Interviewer: What chemical problem does this site pose?

Designer: A binder has to cover a mostly helical surface where small polar residues and greasy patches lie among charges of both signs. The target is a bacterial Mrr-like restriction system protein, annotated by its N-terminal domain, and the binder is a nanobody. Nobody has measured binding here; every structure and effect comes from a computed prediction.

Interviewer: The target sequence is: MNSKPNRITESKIGIAALRIMASRPSGEATVHRIKKEMPNYVNLTSEDREQSETRPNEEMWEQQVRNLKSHAATEGNIFCEGFADTPRKGVYKITTAGRSHLRGMGY

The starting nanobody is: QVQLVESGGGVVQAGGSLRLSCAASGSISSYLFVAWYRQAPGNVRRLVAAIIIRNGATNYEDSVRGRFTISRDNAENTVSLQMNSLKPEDTAIYYCNVYKYDFSSDSFSSSWGQGTQVTVSS

This is the structural model for those sequences.
Amino acid sequence: MNSKPNRITESKIGIAALRIMASRPSGEATVHRIKKEMPNYVNLTSEDREQSETRPNEEMWEQQVRNLKSHAATEGNIFCEGFADTPRKGVYKITTAGRSHLRGMGY
Amino acid sequence: QVQLVESGGGVVQAGGSLRLSCAASGSISSYLFVAWYRQAPGNVRRLVAAIIIRNGATNYEDSVRGRFTISRDNAENTVSLQMNSLKPEDTAIYYCNVYKYDFSSDSFSSSWGQGTQVTVSS
């Protein structure tokens, strides 16, 4: 194991979020549900579980889930690429493009 | 990056048909999917139909399911969109797109055609 912090990438968090949305019959998932289910879809390190810099009762990976939406203008982000929409506050919905992306990756 | 050239757009009466074609400048076998998107005036560009490269599976938006068919000719590196029972609501610029994800760099890339206009008059 390397000697410096090793944290999950936003891209991997985004792909897992799409998988969680796709698991729902409606294709929609609340941010709360995405955070609750995330550990079942990704490997989180001790560095990922360190306390969030911005919220005392959250871990760093939970901050990254919230960052998916706040980084929506960044190339590669699931919202920027059109793989998900935000139909209402606190809810994410996978698009047909997002489902095509998951199917292309073998999910 | 492959280059994509769309063709087949035009003006058609409601209820009519058009076939769009997308020619790729080279092999698309390394991409995740090929898709047709459309953009109506004042709206964002949205995926209409996709075909998954690795297994040939297709995805469609609900508004076009049963009316549009995406297909791929591997020998010609072309992807087509057969559009039947056209409605005025289908009026848009249609774009061909390929999408790739590089697992080693965790990065996305895509290529887009220039677009072809489809106008459906009532």
């Amino acid at each position: 194991m390397n000697s410096k912090p090793n944290r999950i990438t936003e891209s991997k968090i985004g792909i897992a979020a799409l998988r969680i949305m796709a698991s729902r019959p409606s294709g929609e998932a609340t941010v709360h549900r995405i955070k609750k289910e995330m550990p079942n879809y990704v490997n989180l390190t001790s560095e990922d579980r360190e306390q969030s810099e911005t919220r005392p009762n959250e871990e760093m990976w939970e901050q990254q889930v919230r960052n998916l939406k706040s980084h929506a203008a960044t190339e590669g982000n699931i919202f920027c690429e059109g793989f998900a929409d935000t139909p209402r506050k606190g809810v994410y919905k996978i698009t047909t493009a997002g489902r095509s992306h998951l199917r292309g990756m073998g999910y | 990056q492959v280059q994509l050239v769309e063709s087949g757009g035009g003006v058609v009466q409601a209820g009519g048909s058009l076939r769009l074609s997308c020619a790729a400048s080279g092999s698309i076998s390394s991409y995740l999917f090929v898709a047709w998107y459309r953009q109506a005036p004042g709206n964002v560009r949205r995926l209409v139909a996709a075909i998954i490269i690795r297994n040939g599976a297709t995805n469609y938006e609900d508004s076009v399911r049963g009316r549009f068919t995406i297909s791929r000719d591997n020998a010609e590196n072309t992807v087509s969109l057969q559009m039947n029972s056209l409605k005025p609501e289908d009026t848009a610029i249609y774009y061909c797109n390929v999408y790739k994800y590089d697992f080693s760099s965790d990065s996305f890339s895509s290529s887009w055609g220039q677009g072809t206009q489809v106008t459906v008059s009532s």

Numbering runs sequentially along each chain. How do the two meet?

Designer: In the model, the binder's CDR1 and CDR2 loops lie against the target helix bearing Ser100, His101 and Arg103. CDR3 reaches toward the target's Lys12, Phe83 and Met105, and the framework touches its Asp85 and Thr96.

Interviewer: Is the mutant with arginine in place of Tyr99, in CDR3, a poorer binder than the starting design?

Designer: No, it is predicted to be equivalent. The tyrosine hydrogen-bonds to the target's Glu81 and rests against Phe83. Arginine keeps the Phe83 contact and engages Glu81 through a salt bridge and a hydrogen bond to its backbone, apparently a fair exchange. The starting design remains the current lead.

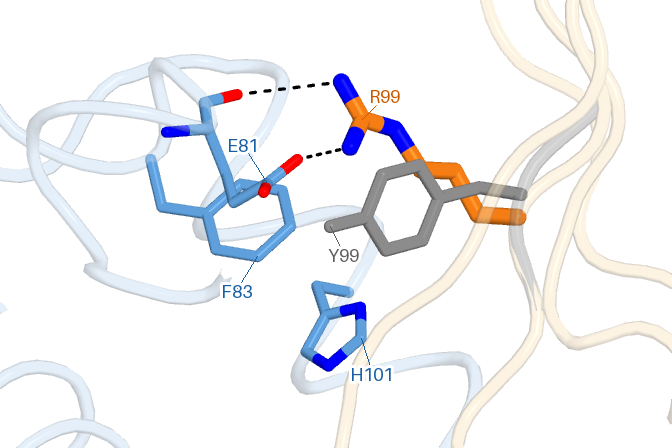
Arginine (orange) in place of Tyr99 (gray), with the target's Glu81, Phe83 and His101 in blue. In every panel, a dashed line is a polar contact in that particular model; the text goes by what most predictions agree on, which may be fewer bonds.

Interviewer: Tighter or looser binding with aspartate in place of Asn55, in CDR2?

Designer: Much tighter, the model predicts. The asparagine has no steady partner, whereas aspartate forms a salt bridge with the target's Arg103. The binder's Ala57 also settles against that arginine, although its Asn59 loses a hydrogen bond to it. Adding a complementary charge with almost no change in shape probably explains the gain. This mutant becomes the current lead.

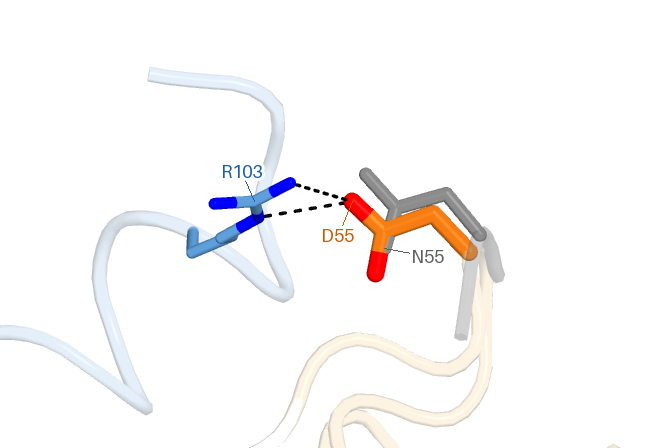
Aspartate in place of Asn55, with the target's Arg103.

Interviewer: With lysine in place of Arg54 next door, does the binder become less sticky?

Designer: Yes, far less sticky in the prediction. Arginine hydrogen-bonds to the backbone of the target's Arg103 and lies against Gly104 and Gly106. Lysine keeps the charge but only grazes the glycines, and the binder's Ala57 and Phe108 lose contacts too. The mutation is dropped.

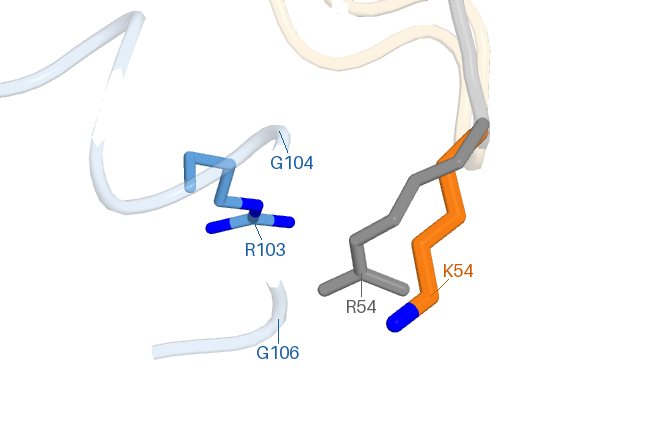
Lysine in place of Arg54, with the target's Arg103, Gly104 and Gly106.

Interviewer: What verdict would you give tyrosine in place of Ile52, also in CDR2?

Designer: Very unfavourable; predicted binding falls sharply. Isoleucine nestles against the target's Ser100 and Arg103, and with tyrosine the model finds no reliable arrangement of the complex. The ring may not fit that space, so isoleucine stays.

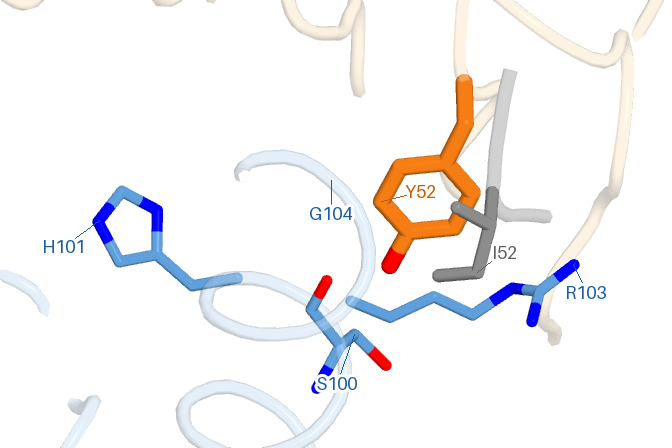
Tyrosine in place of Ile52, with the target's Ser100, His101, Arg103 and Gly104.

Interviewer: Is complex formation favoured or disfavoured by asparagine in place of Ile52?

Designer: Strongly disfavoured, by the model's account, and again the docking is uncertain. Asparagine is close to isoleucine in size but polar. Taking both mutants together, I infer that the contact with Ser100 and Arg103 needs a compact, nonpolar side chain.

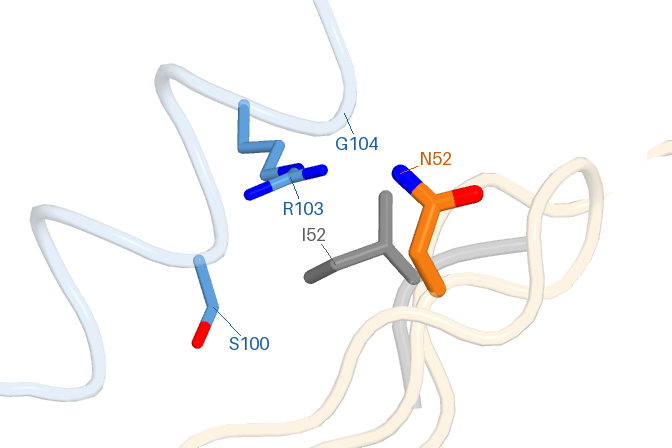
Asparagine in place of Ile52, overlaid on the earlier design's pose, with the target's Ser100, Arg103 and Gly104.

Interviewer: With isoleucine in place of Phe33, in CDR1, does the nanobody bind more or less avidly?

Designer: Far less avidly, the prediction suggests. The phenylalanine ring touches the target's Phe83, Ser100 and His101, and the mutant has no dependable placement. Isoleucine is hydrophobic too, but probably cannot span that patch as a flat ring does. Phenylalanine is kept.

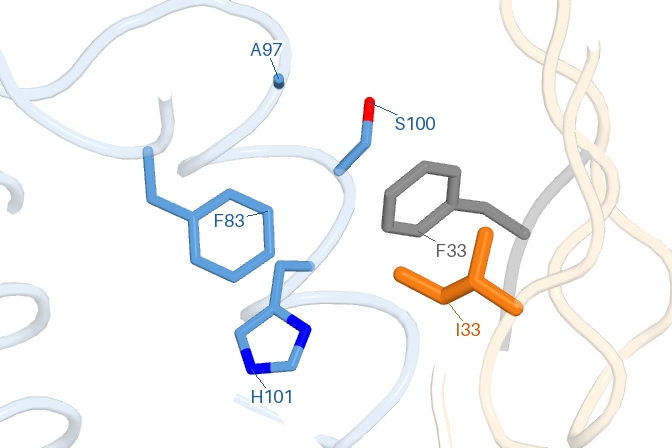
Isoleucine in place of Phe33, with the target's Phe83, Ala97, Ser100 and His101.

Interviewer: Does lysine in place of Asp55 make a poorer binder than the current lead?

Designer: Yes, a much poorer one is predicted. The salt bridge to the target's Arg103 is no longer possible, and no convincing complex emerges. Two positive groups would presumably repel each other here. Aspartate stays.

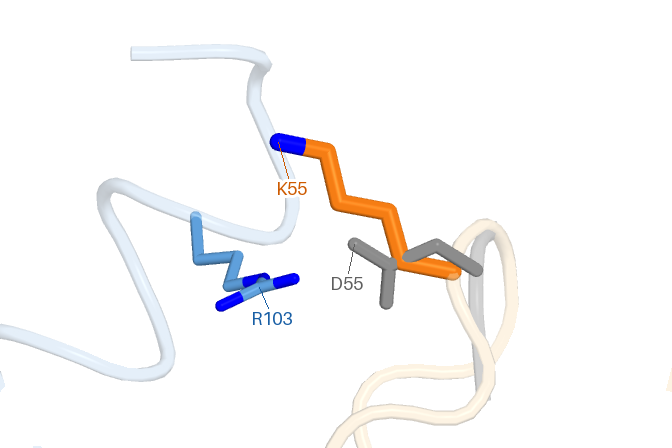
Lysine in place of Asp55, overlaid on the earlier design's pose, with the target's Arg103.

Interviewer: Tighter or looser with aspartate in place of Tyr99?

Designer: Neither, really, as modelled. In the current lead, tyrosine rests against the target's Glu81, Phe83 and His101. Aspartate trades that packing for a hydrogen bond to His101, while other binder residues gain and lose contacts. Since either charge is tolerated here, the ring seems dispensable. The lead is unchanged.

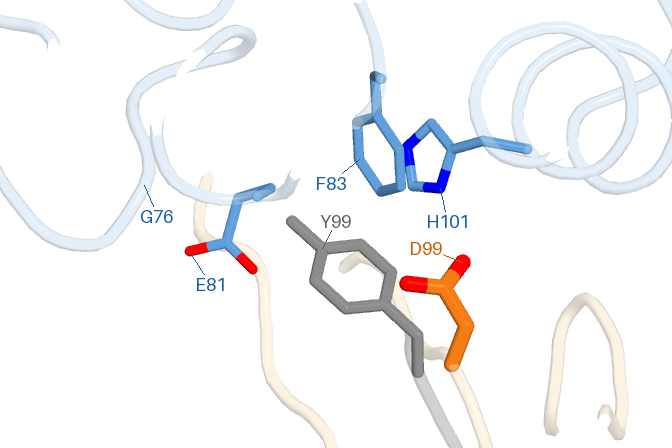
Aspartate in place of Tyr99, with the target's Gly76, Glu81, Phe83 and His101.

Interviewer: Does glutamate in place of Asp55 leave the binder less sticky?

Designer: Yes, it is expected to be far less sticky. Where aspartate pairs with the target's Arg103, glutamate leaves the model unsure how the proteins meet. The charge is the same, so the extra methylene may misplace the carboxylate or disturb the loop. This mutant is set aside.

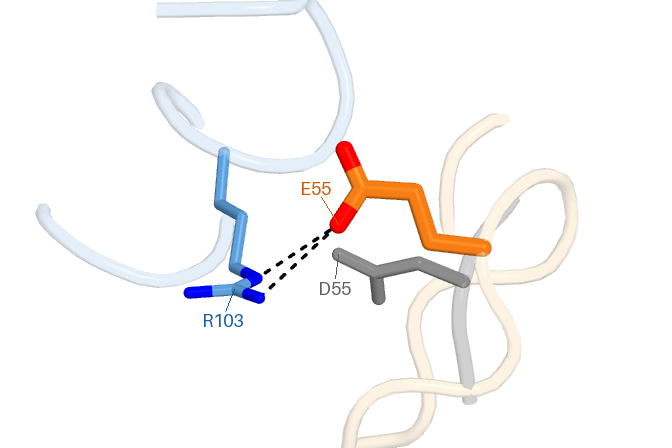
Glutamate in place of Asp55, with the target's Arg103.

Interviewer: Your verdict on phenylalanine in place of Tyr101, in CDR3?

Designer: Neutral; predicted binding is flat. Both rings press against the target's His101 and Met105, with phenylalanine touching Ser11 where tyrosine touches Ile15. The hydroxyl seems to contribute little, and the current lead keeps its tyrosine.

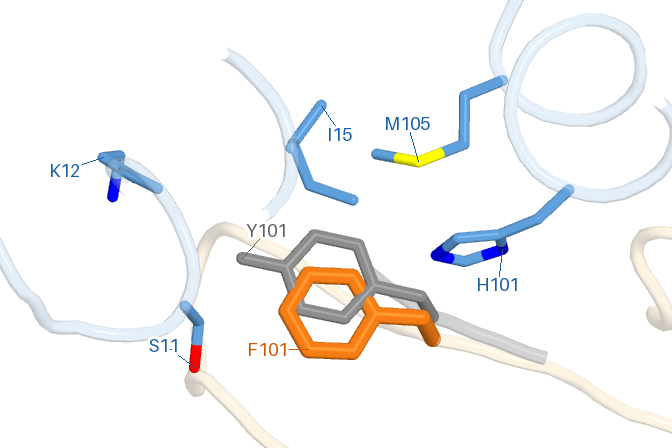
Phenylalanine in place of Tyr101, with the target's Ser11, Lys12, Ile15, His101 and Met105.

Interviewer: Does serine in place of Arg54 favour or disfavour the complex?

Designer: Neither; computed complex formation is about the same. Serine gives up the hydrogen bond to the target's Arg103 backbone and only brushes Gly104, and the binder's Ala57 slips off Arg103. Lysine suffers similar losses yet fares far worse, a difference the contacts don't explain. Arginine stays, though its hydrogen bond looks optional.

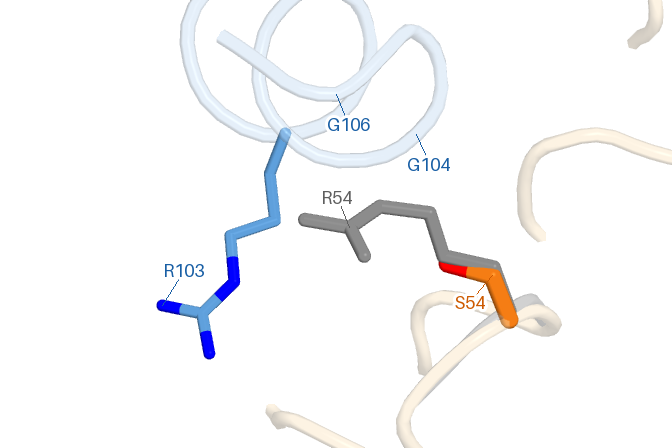
Serine in place of Arg54, with the target's Arg103, Gly104 and Gly106.

Interviewer: More or less avid binding with histidine in place of Asn59, in CDR2?

Designer: Much less avid, it seems from the model. Asparagine hydrogen-bonds to the target's Ser100, and with histidine no trustworthy binding mode appears. The bulkier ring may be unable to make that bond in the room available. The mutation is not kept.

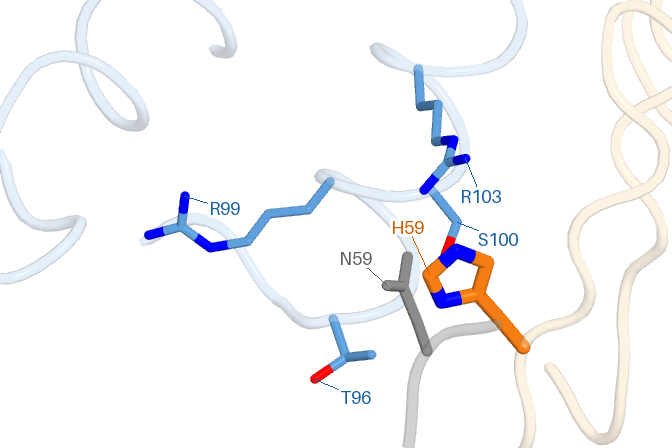
Histidine in place of Asn59, with the target's Thr96, Arg99, Ser100 and Arg103.

Interviewer: Is the mutant with glutamine in place of Asp106, in CDR3, a poorer binder?

Designer: Yes, it is predicted to be poorer. Both side chains touch and hydrogen-bond to the target's Thr9, so the local contacts don't account for it. The binder's Arg54 loses its hydrogen bond, but it also does so in neutral mutants. Removing a negative charge near the target's Lys12 might matter. Aspartate remains.

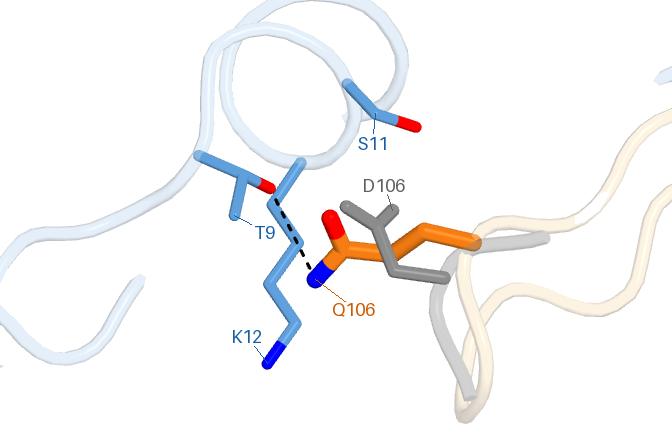
Glutamine in place of Asp106, with the target's Thr9, Ser11 and Lys12.

Interviewer: Tighter or looser with tyrosine in place of Phe103, in the same loop?

Designer: Tighter, according to the prediction. Phenylalanine lies against the target's Lys12, Ile15 and Met105. Tyrosine lets go of Ile15, keeps the others, and adds a hydrogen bond from its own backbone to Lys12. The hydroxyl may therefore help indirectly, by shifting how the loop sits. This mutant, which retains Asp55, becomes the current lead.

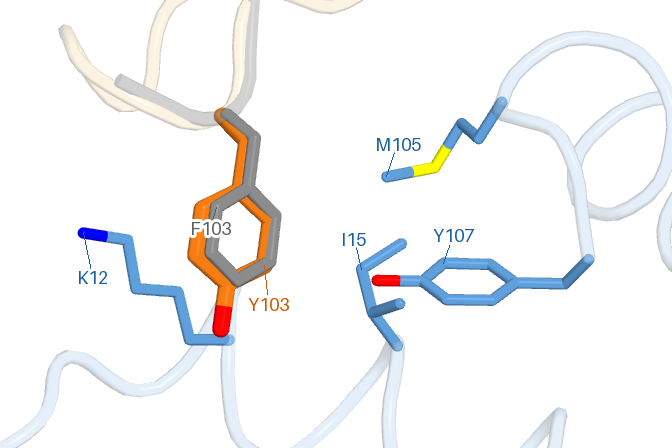
Tyrosine in place of Phe103, with the target's Lys12, Ile15, Met105 and Tyr107.

Interviewer: With phenylalanine in place of Tyr99, does the binder become less sticky?

Designer: Yes, less sticky as modelled. The ring still meets the target's Phe83 and His101, and now Glu81 as well. However, the binder's Tyr103 and Asp106 lose their contacts noted with Lys12, a backbone hydrogen bond and packing respectively, though Asp106 gains a bond to Ser11. Arginine and aspartate are tolerated in earlier leads, so this position may want a polar group. Tyrosine stays.

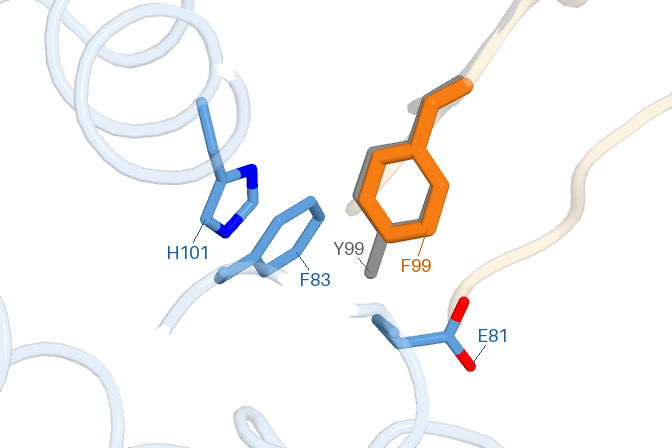
Phenylalanine in place of Tyr99, with the target's Glu81, Phe83 and His101.

Interviewer: What verdict for glutamate in place of Arg54?

Designer: Very unfavourable; computed binding drops steeply. In the current lead, arginine lies against the target's Gly104 and Gly106, while the mutant cannot be docked with confidence. Charge alone is no explanation, since serine is tolerated and lysine is not. The mutation is dropped.

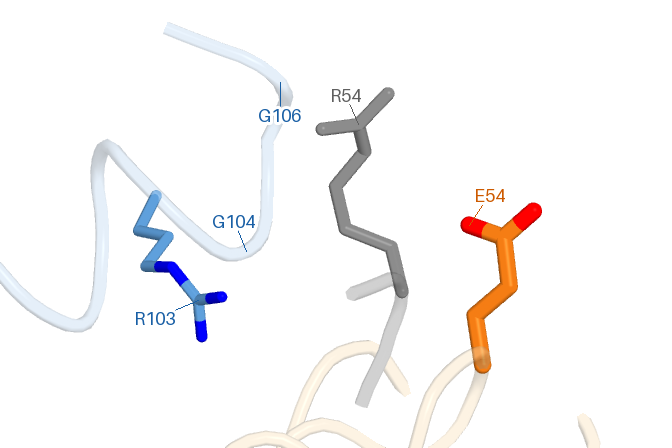
Glutamate in place of Arg54, with the target's Arg103, Gly104 and Gly106.

Interviewer: Which design comes out best?

Designer: The one with aspartate in place of Asn55 and tyrosine in place of Phe103. It is predicted to bind far better than the start, with a confidently modelled interface. Its sequence is: QVQLVESGGGVVQAGGSLRLSCAASGSISSYLFVAWYRQAPGNVRRLVAAIIIRDGATNYEDSVRGRFTISRDNAENTVSLQMNSLKPEDTAIYYCNVYKYDYSSDSFSSSWGQGTQVTVSS

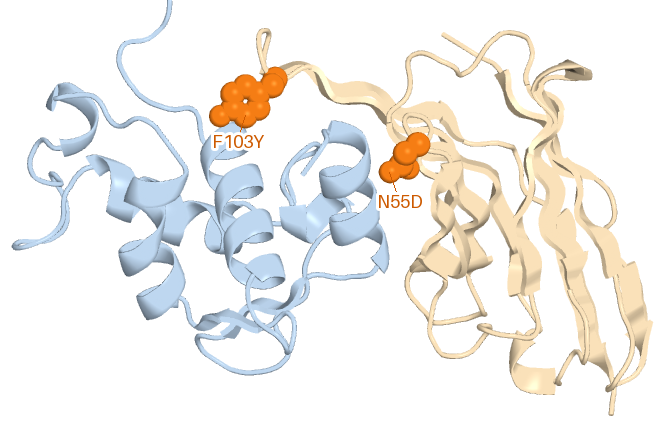
The final complex, with the target pale blue, the binder pale orange and the side chains that differ from the start as orange spheres.

Interviewer: So what does this target want from a binder?

Designer: The predictions favour a close fit around the target's Ser100, His101 and Arg103. On the binder, that means the short acid Asp55 paired with Arg103, a compact nonpolar Ile52, a small hydrogen-bonding Asn59 and an aromatic Phe33. In CDR3 they favour Tyr103 against the target's Lys12 and Met105, and Asp106 by its Thr9. Either tested ring serves at binder position 101, and position 99 accepts varied side chains with polar ends. The framework's Arg46, Leu47 and Glu61 also make contact but are untested.

The predictions argue against lysine or glutamate at binder positions 54 and 55, bulk or polarity at 52, isoleucine at 33, histidine at 59, phenylalanine at 99 and glutamine at 106. In CDR2 especially, keeping the charge is no guarantee of keeping the fit.